Biochemist: The target is gltR, an HTH-type transcriptional regulator from Lachnospiraceae. Its sequence, possibly a single domain, is: MDKNLLKYLAFVKTVDTGSFTKAADSLNYAQSSISKMIADLEKEWGISLLQRNKKGVCLTSSGKQIQPYVRKIVSDFEEIQQKVNEINGIQSGTVRIGTFSSVAINWLSDVFARFQKDYPGIDYEMLLGDYEEVEKWIDEGRVDCGFLRLPAGGPLM

The starting design is an 87-residue minibinder: MFALYEVLPPLKDDDIVITALVIYDDDGDAAALFVARSSSANTALFETVREYPEEDSDEEDDEEEEELEEEAEEVAESILERLARRR

The two are predicted to dock like this:
Amino acid sequence: MDKNLLKYLAFVKTVDTGSFTKAADSLNYAQSSISKMIADLEKEWGISLLQRNKKGVCLTSSGKQIQPYVRKIVSDFEEIQQKVNEINGIQSGTVRIGTFSSVAINWLSDVFARFQKDYPGIDYEMLLGDYEEVEKWIDEGRVDCGFLRLPAGGPLM
Amino acid sequence: MFALYEVLPPLKDDDIVITALVIYDDDGDAAALFVARSSSANTALFETVREYPEEDSDEEDDEEEEELEEEAEEVAESILERLARRR
């Protein structure tokens, strides 16, 4: 097992929540442990991954460049457990979906209510942003699914 | 009004499933659902979205929806090429 996998998870979760404390709570670790794991990773790679601002924790320029690759590793590792559960007849996993607010919030809430009823073993995480942010999140691997705005204003006539 | 259009690229590693669900918001804009990774969890969500509403409206052959679905397919193919290159 790669000792760095937990550090990758800590990094990803901290980016997702924007907070060392929230990431620590989600992973059932002390906040100081999460902060240390990320600091160790930064030291190992010789780059800064995260920075603080008024709104919390966010990516540095280097962090933005590395994030998609780290997320892919974490996602592939989580798929092992999903596959094992599938072999045992259990549906599990986490769906990460990016959406924009104007249409999808009301419509998607009904969809997710049905989804949770039909698949109680599967978690979901929804990120709200504009459609450009959603496309970026798909490219970065921050979400597995997303709504992308179509570039047409209707029919060509 | 909703239409579902599926784009299923050749799956090299069973990793990518691309689909389109056309939604009109209050501004008249349309969106397509893109699924970047194939997994049991993502497939379950896709099936839920595809079945919603339980009775669809695809009985109406709407020229506008067909054009949006073609556009969604082009976008999906572009995204697939970018994601495949990063693998």

Where does it sit?

Structural biologist: Its fourth strand pairs with the target's backbone from Asp144 to Leu150. Its first helix lies against target Val95, Phe112 and Phe115, and its second reaches target Glu135 and Asp139. Every structure and binding effect we discuss is computed rather than measured.

Biochemist: Is the design with A30L and E71A predicted to bind less or more avidly than the start?

Structural biologist: Far less avidly. Binder Ala30 originally makes a backbone hydrogen bond with target Leu150, and binder Glu71 rests against target Ala152. The variant cannot be placed reliably, so its contacts are unknown and neither mutation can be singled out.

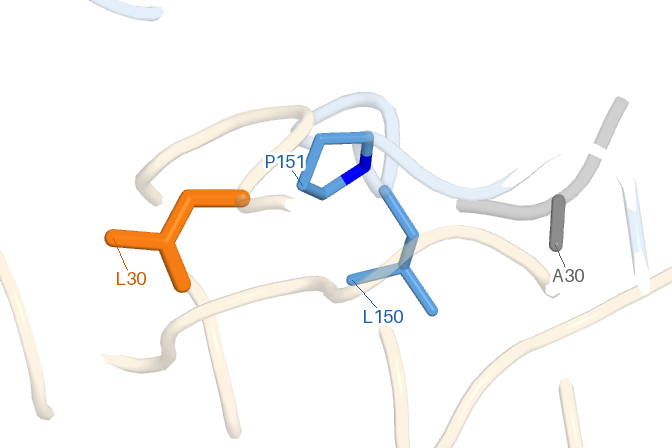
A30L overlaid on the earlier pose, with the old side chain gray, the new one orange, and target Leu150 and Pro151 blue. Here and below, any dashes link polar atoms that lie close in one sampled model; the text goes by what most predictions agree on, which may be fewer bonds.

Biochemist: Would adopting Y24H, D25Y and A30H improve our hit?

Structural biologist: No, the prediction is a setback. In the binder's third strand, Tyr24 has no lasting target contact and Asp25 only grazes target Val103. Binder Ala30, on the pairing strand, changes again, but without a trustworthy pose the cause stays open.

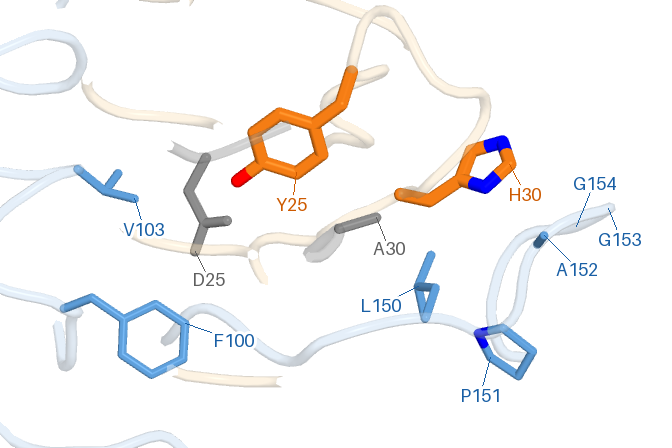
A30H and D25Y, shown with target Phe100, Val103 and Leu150.

Biochemist: Is predicted binding preserved with L21K and A31S?

Structural biologist: No, it's greatly reduced. Binder Ala31 starts against target Phe100, while Leu21 has no steady partner on the target. The new placement is uncertain, but serine may suit that aromatic neighbor poorly, and lysine may disturb the binder's own fold.

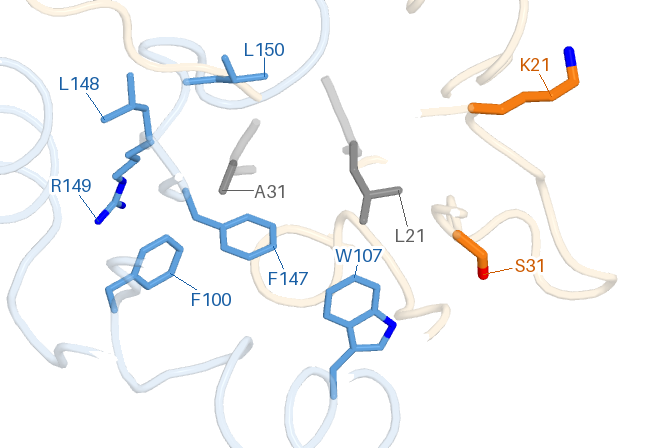
A31S and L21K overlaid on the earlier pose, with target Phe100, Trp107 and Phe147.

Biochemist: Do L21S and L45S make modelled binding weaker or stronger?

Structural biologist: Much weaker. Leu45, on the binder's first helix, nestles among target Val95, Phe112 and Phe115. A small polar serine would probably leave that hydrophobic patch unfilled, though no dependable pose emerges and L21S may contribute.

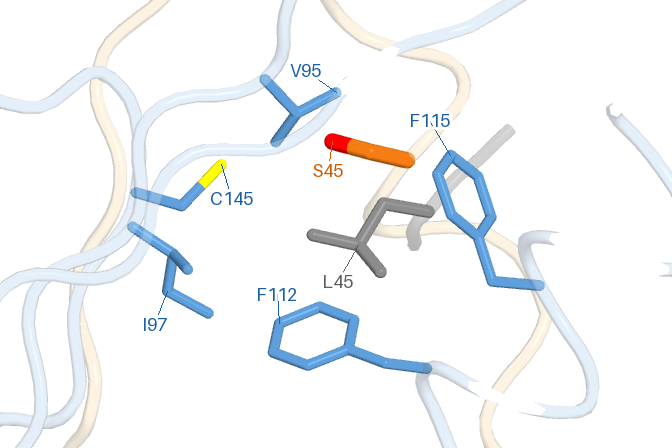
L45S overlaid on the earlier pose, with target Val95, Phe112 and Phe115.

Biochemist: Would switching to L21A and R82A be an improvement?

Structural biologist: No, a computed setback. Binder Arg82 forms salt bridges with target Glu135 and Asp139, which alanine cannot do. However, the variant's position is unresolved, and each design replacing binder Leu21 has fared worse, so lost internal packing could also matter.

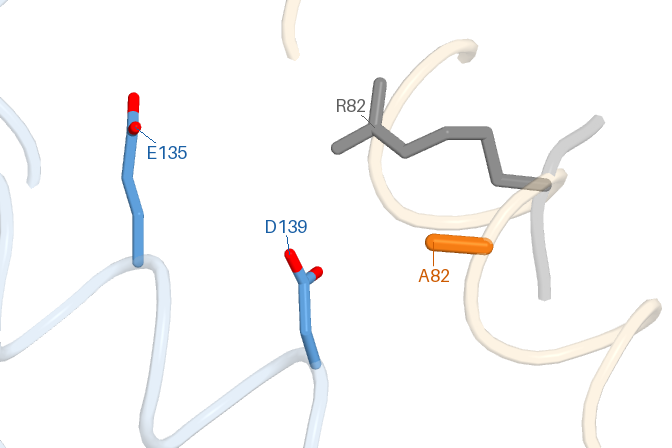
R82A, shown with target Glu135 and Asp139.

Biochemist: Does binding hold up with G28R, A32F and L45F?

Structural biologist: It's predicted to be preserved and improved, and this becomes the working design. Binder Phe45 keeps leucine's partners and adds target Ile97 and Val111, plausibly filling the patch better. Binder Arg28, in a loop, has no stable target contact, like the glycine before it.

The strand pairing also slips by one residue. Binder position 32 trades its backbone bond to target Leu148 and contact with Leu150 for packing against target Phe100 and Phe147. Binder Ala31, Leu33 and Val35 now bond to the backbone of target Leu150, Leu148 and Gly146, respectively. No mutation earns the credit alone.

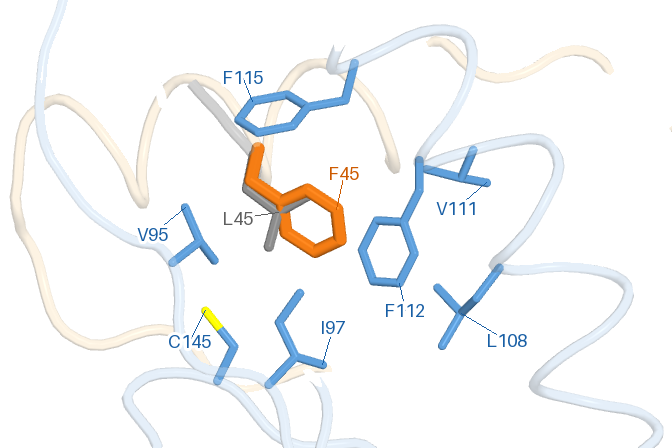
L45F, shown with target Val95, Ile97, Val111, Phe112 and Phe115.

Biochemist: With A30E and V35I added, should it bind less or more avidly?

Structural biologist: More avidly, by prediction, so both carry forward. Binder Ala30 by now only brushes target Arg149 and Leu150, whereas glutamate forms a salt bridge with that arginine, a plausible source of the gain. Binder Ile35 keeps valine's backbone bond to target Gly146, and binder Arg86 gains contact with target Tyr69.

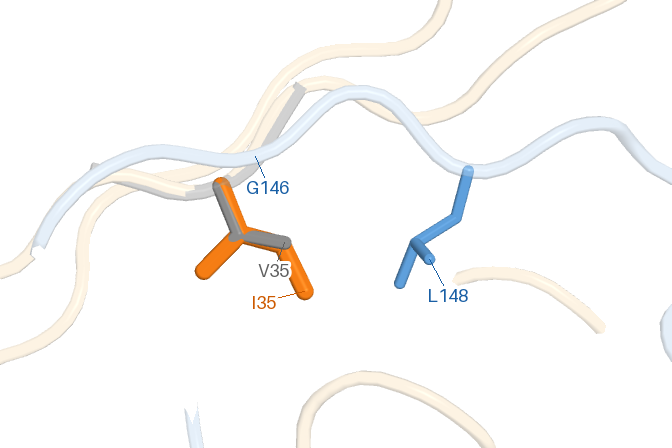
V35I, shown with target Gly146 and Leu148.

Biochemist: Would swapping the working design for one with V22A and R37F help?

Structural biologist: No, it's a large predicted setback. Shortening binder Val22 removes its contact with target Leu150. Binder Phe37 keeps arginine's backbone bond to target Asp144 and reaches Ile138, but binder Arg82 and Arg86 lose their packing against target Asp139 and Pro68, respectively. The ring may be displacing the binder's second helix.

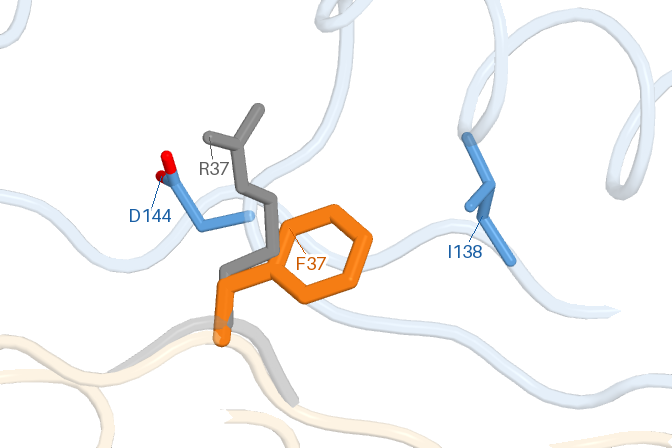
R37F, shown with target Ile138 and Asp144.

Biochemist: Is computed binding maintained with I23V and L68M?

Structural biologist: No, it's reduced. Binder Val23 still meets target Trp107, as isoleucine does, and binder Met68 adds target Pro151 to leucine's contact with Leu150. Binder Phe34 loses its packing against target Gly146, but the contacts don't clearly explain the decline.

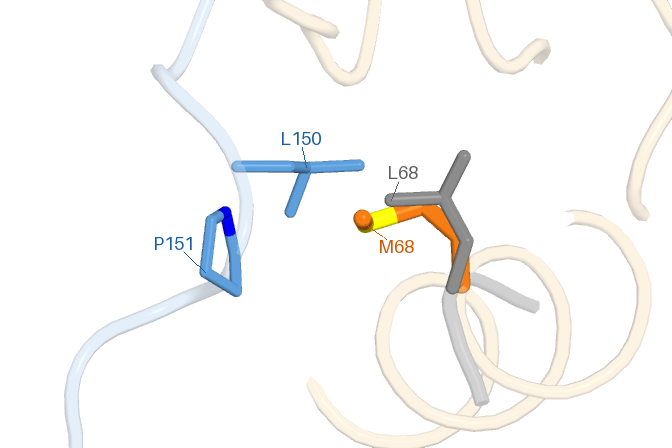
L68M, shown with target Leu150 and Pro151.

Biochemist: Do S38A and R87L give looser or tighter binding?

Structural biologist: About equally tight in the prediction, so the working design stays. Neither serine nor alanine at binder position 38 holds a target contact, and binder Arg87 only skims target Lys72, a touch that leucine loses. These loop positions seem to contribute little.

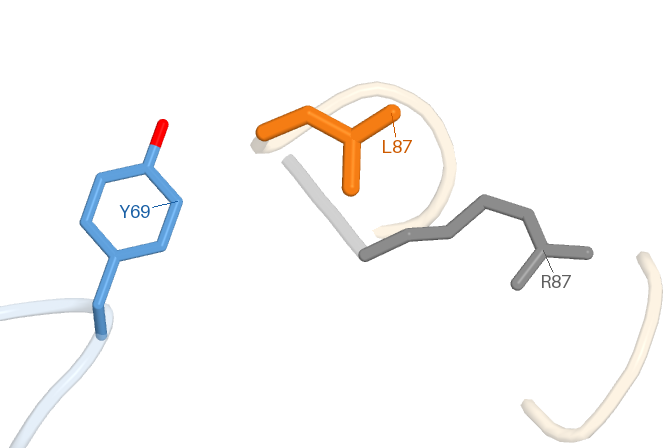
R87L with target Tyr69, the old binder overlaid on the new pose.

Biochemist: Would taking on F32I and S39G improve our hit?

Structural biologist: Yes, a predicted improvement, and both join the working design. Binder Ile32 keeps target Phe100, Val103 and Phe147 as partners but gives up the ring's contact with Trp107. Binder Gly39 still grazes target Glu79, though no longer Gln82. Elsewhere, binder Phe2, Asn42 and Val49 gain contacts with target Asn106, Asp144 and Phe147, respectively. A smaller, strand-favoring side chain and a more flexible loop may let the surfaces settle together.

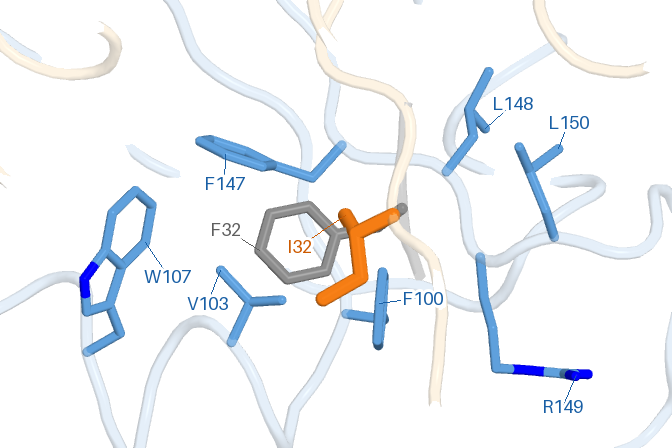
F32I, shown with target Phe100, Val103, Trp107 and Phe147.

Biochemist: Is a design with R37F, A41V and V49L expected to bind less or more avidly?

Structural biologist: Far less avidly. Each new side chain adds target partners: Ile138 and Asp144 for Phe37, Gln82 and Val95 for Val41, and Val111 for Leu49. Yet binder Phe2 and Arg28 let go of target Asn106, and binder Ile32 leaves target Val103. Extra bulk in one place may pry the interface apart in another.

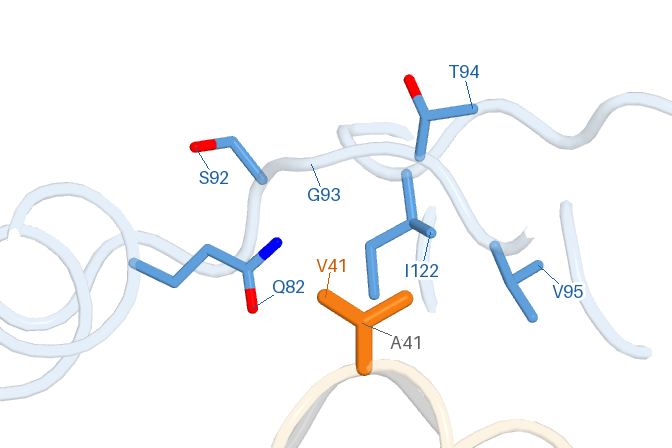
A41V, shown with target Gln82, Val95 and Ile122.

Biochemist: Would we gain by moving to I32F and N42T?

Structural biologist: No, that's a modelled setback. Binder Phe32 keeps only target Phe100, losing Val103 and Phe147. Binder Thr42 retains asparagine's contact with target Asp144 but not Cys145. New hydrogen bonds from binder Ser40 to target Glu79 and Glu86 apparently don't compensate.

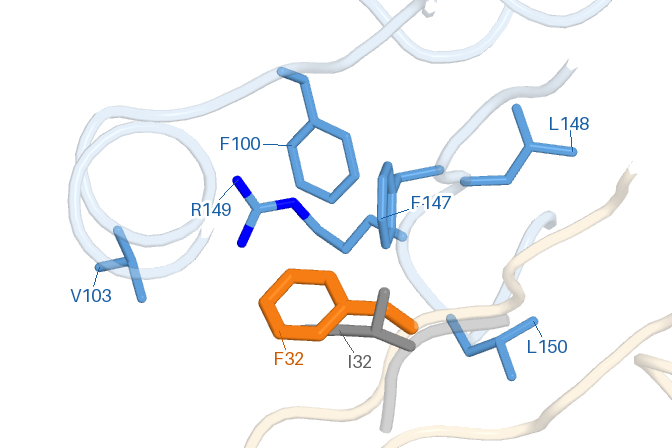
I32F, shown with target Phe100, Val103 and Phe147.

Biochemist: Is binding preserved when I32F comes with L68V?

Structural biologist: No, it's predicted to fall. Here binder Phe32 keeps isoleucine's partners and adds target Trp107, and binder Val68 sits against target Leu150, which leucine only brushes. But target Asn106 loses binder Phe2 and Arg28, and target Phe147 loses binder Val49. Both I32F designs lose those Phe2 and Val49 contacts, suggesting isoleucine fits better, though neither isolates it.

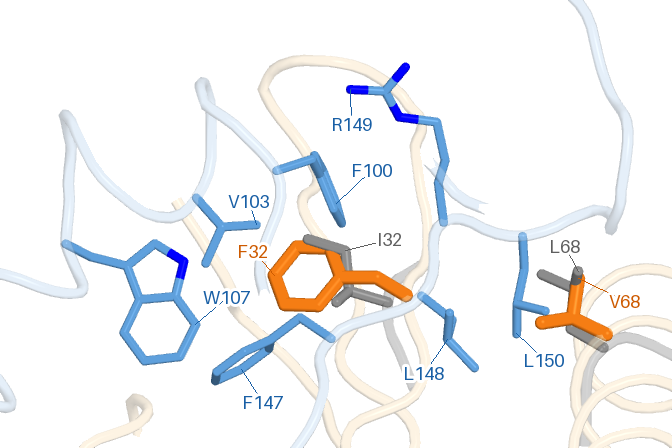
I32F and L68V, shown with target Phe100, Trp107, Phe147 and Leu150.

Biochemist: Do G39I and A41V lower or raise the expected affinity?

Structural biologist: They lower it. Binder Ile39 presses on target Glu79, which glycine hardly reaches, and binder Val41 again adds target Gln82 and Val95 to alanine's contact with Ile122. Binder Asn42 loses target Asp144. Branched side chains may crowd the start of this helix or stiffen the preceding loop.

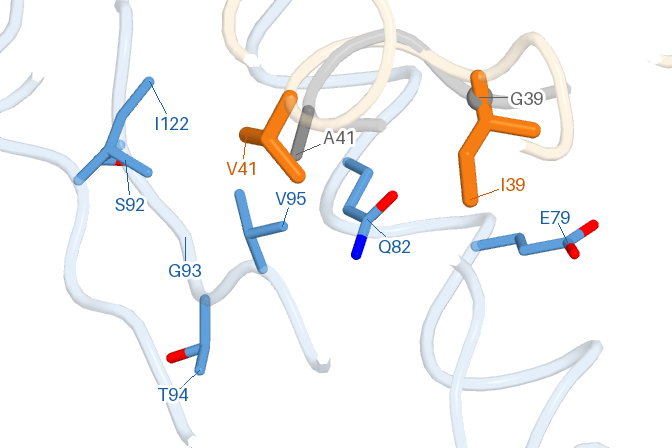
A41V and G39I, shown with target Glu79, Gln82, Val95 and Ile122.

Biochemist: Which design comes out best overall?

Structural biologist: The one carrying G28R, A30E, A32I, V35I, S39G and L45F. It is predicted to bind far better than the start, with a confidently modelled interface. Its sequence is: MFALYEVLPPLKDDDIVITALVIYDDDRDEAILFIARSGSANTAFFETVREYPEEDSDEEDDEEEEELEEEAEEVAESILERLARRR

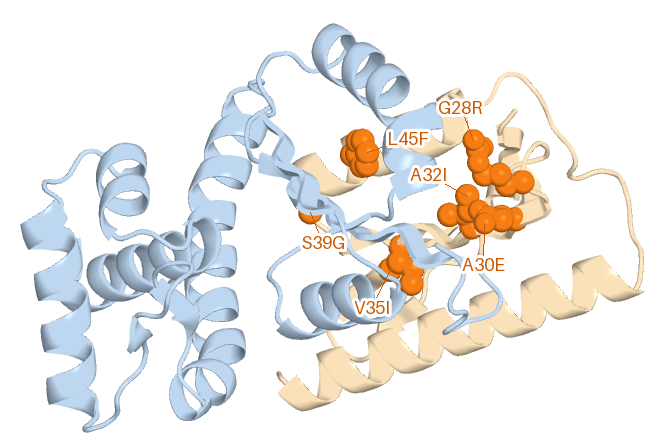
The final complex, with the target pale blue, the binder pale orange, and side chains that differ from the start as orange spheres.

Biochemist: What does this target want from a binder?

Structural biologist: The predictions favor a paired strand, with binder positions 31, 33, 35 and 37 bonding to the backbone of target Leu150, Leu148, Gly146 and Asp144. Beside it they favor fitted hydrophobic side chains: binder Ile32 against target Phe100, Val103 and Phe147, binder Phe45 in the patch around target Val95 and Phe115, and binder Ile23, Val49 and Tyr52 around target Trp107.

At the edges they favor complementary polar groups: binder Glu30 by target Arg149, binder Arg82 by target Glu135 and Asp139, and binder Arg28 by target Asn106.

They disfavor replacing binder Leu21, putting serine at 45 or phenylalanine at 37, and enlarging 39 and 41. Because the mutations come in groups, each preference is an inference. Still, added local contacts repeatedly accompany weaker predicted binding when contacts elsewhere are lost, so a side chain is best judged by the whole interface.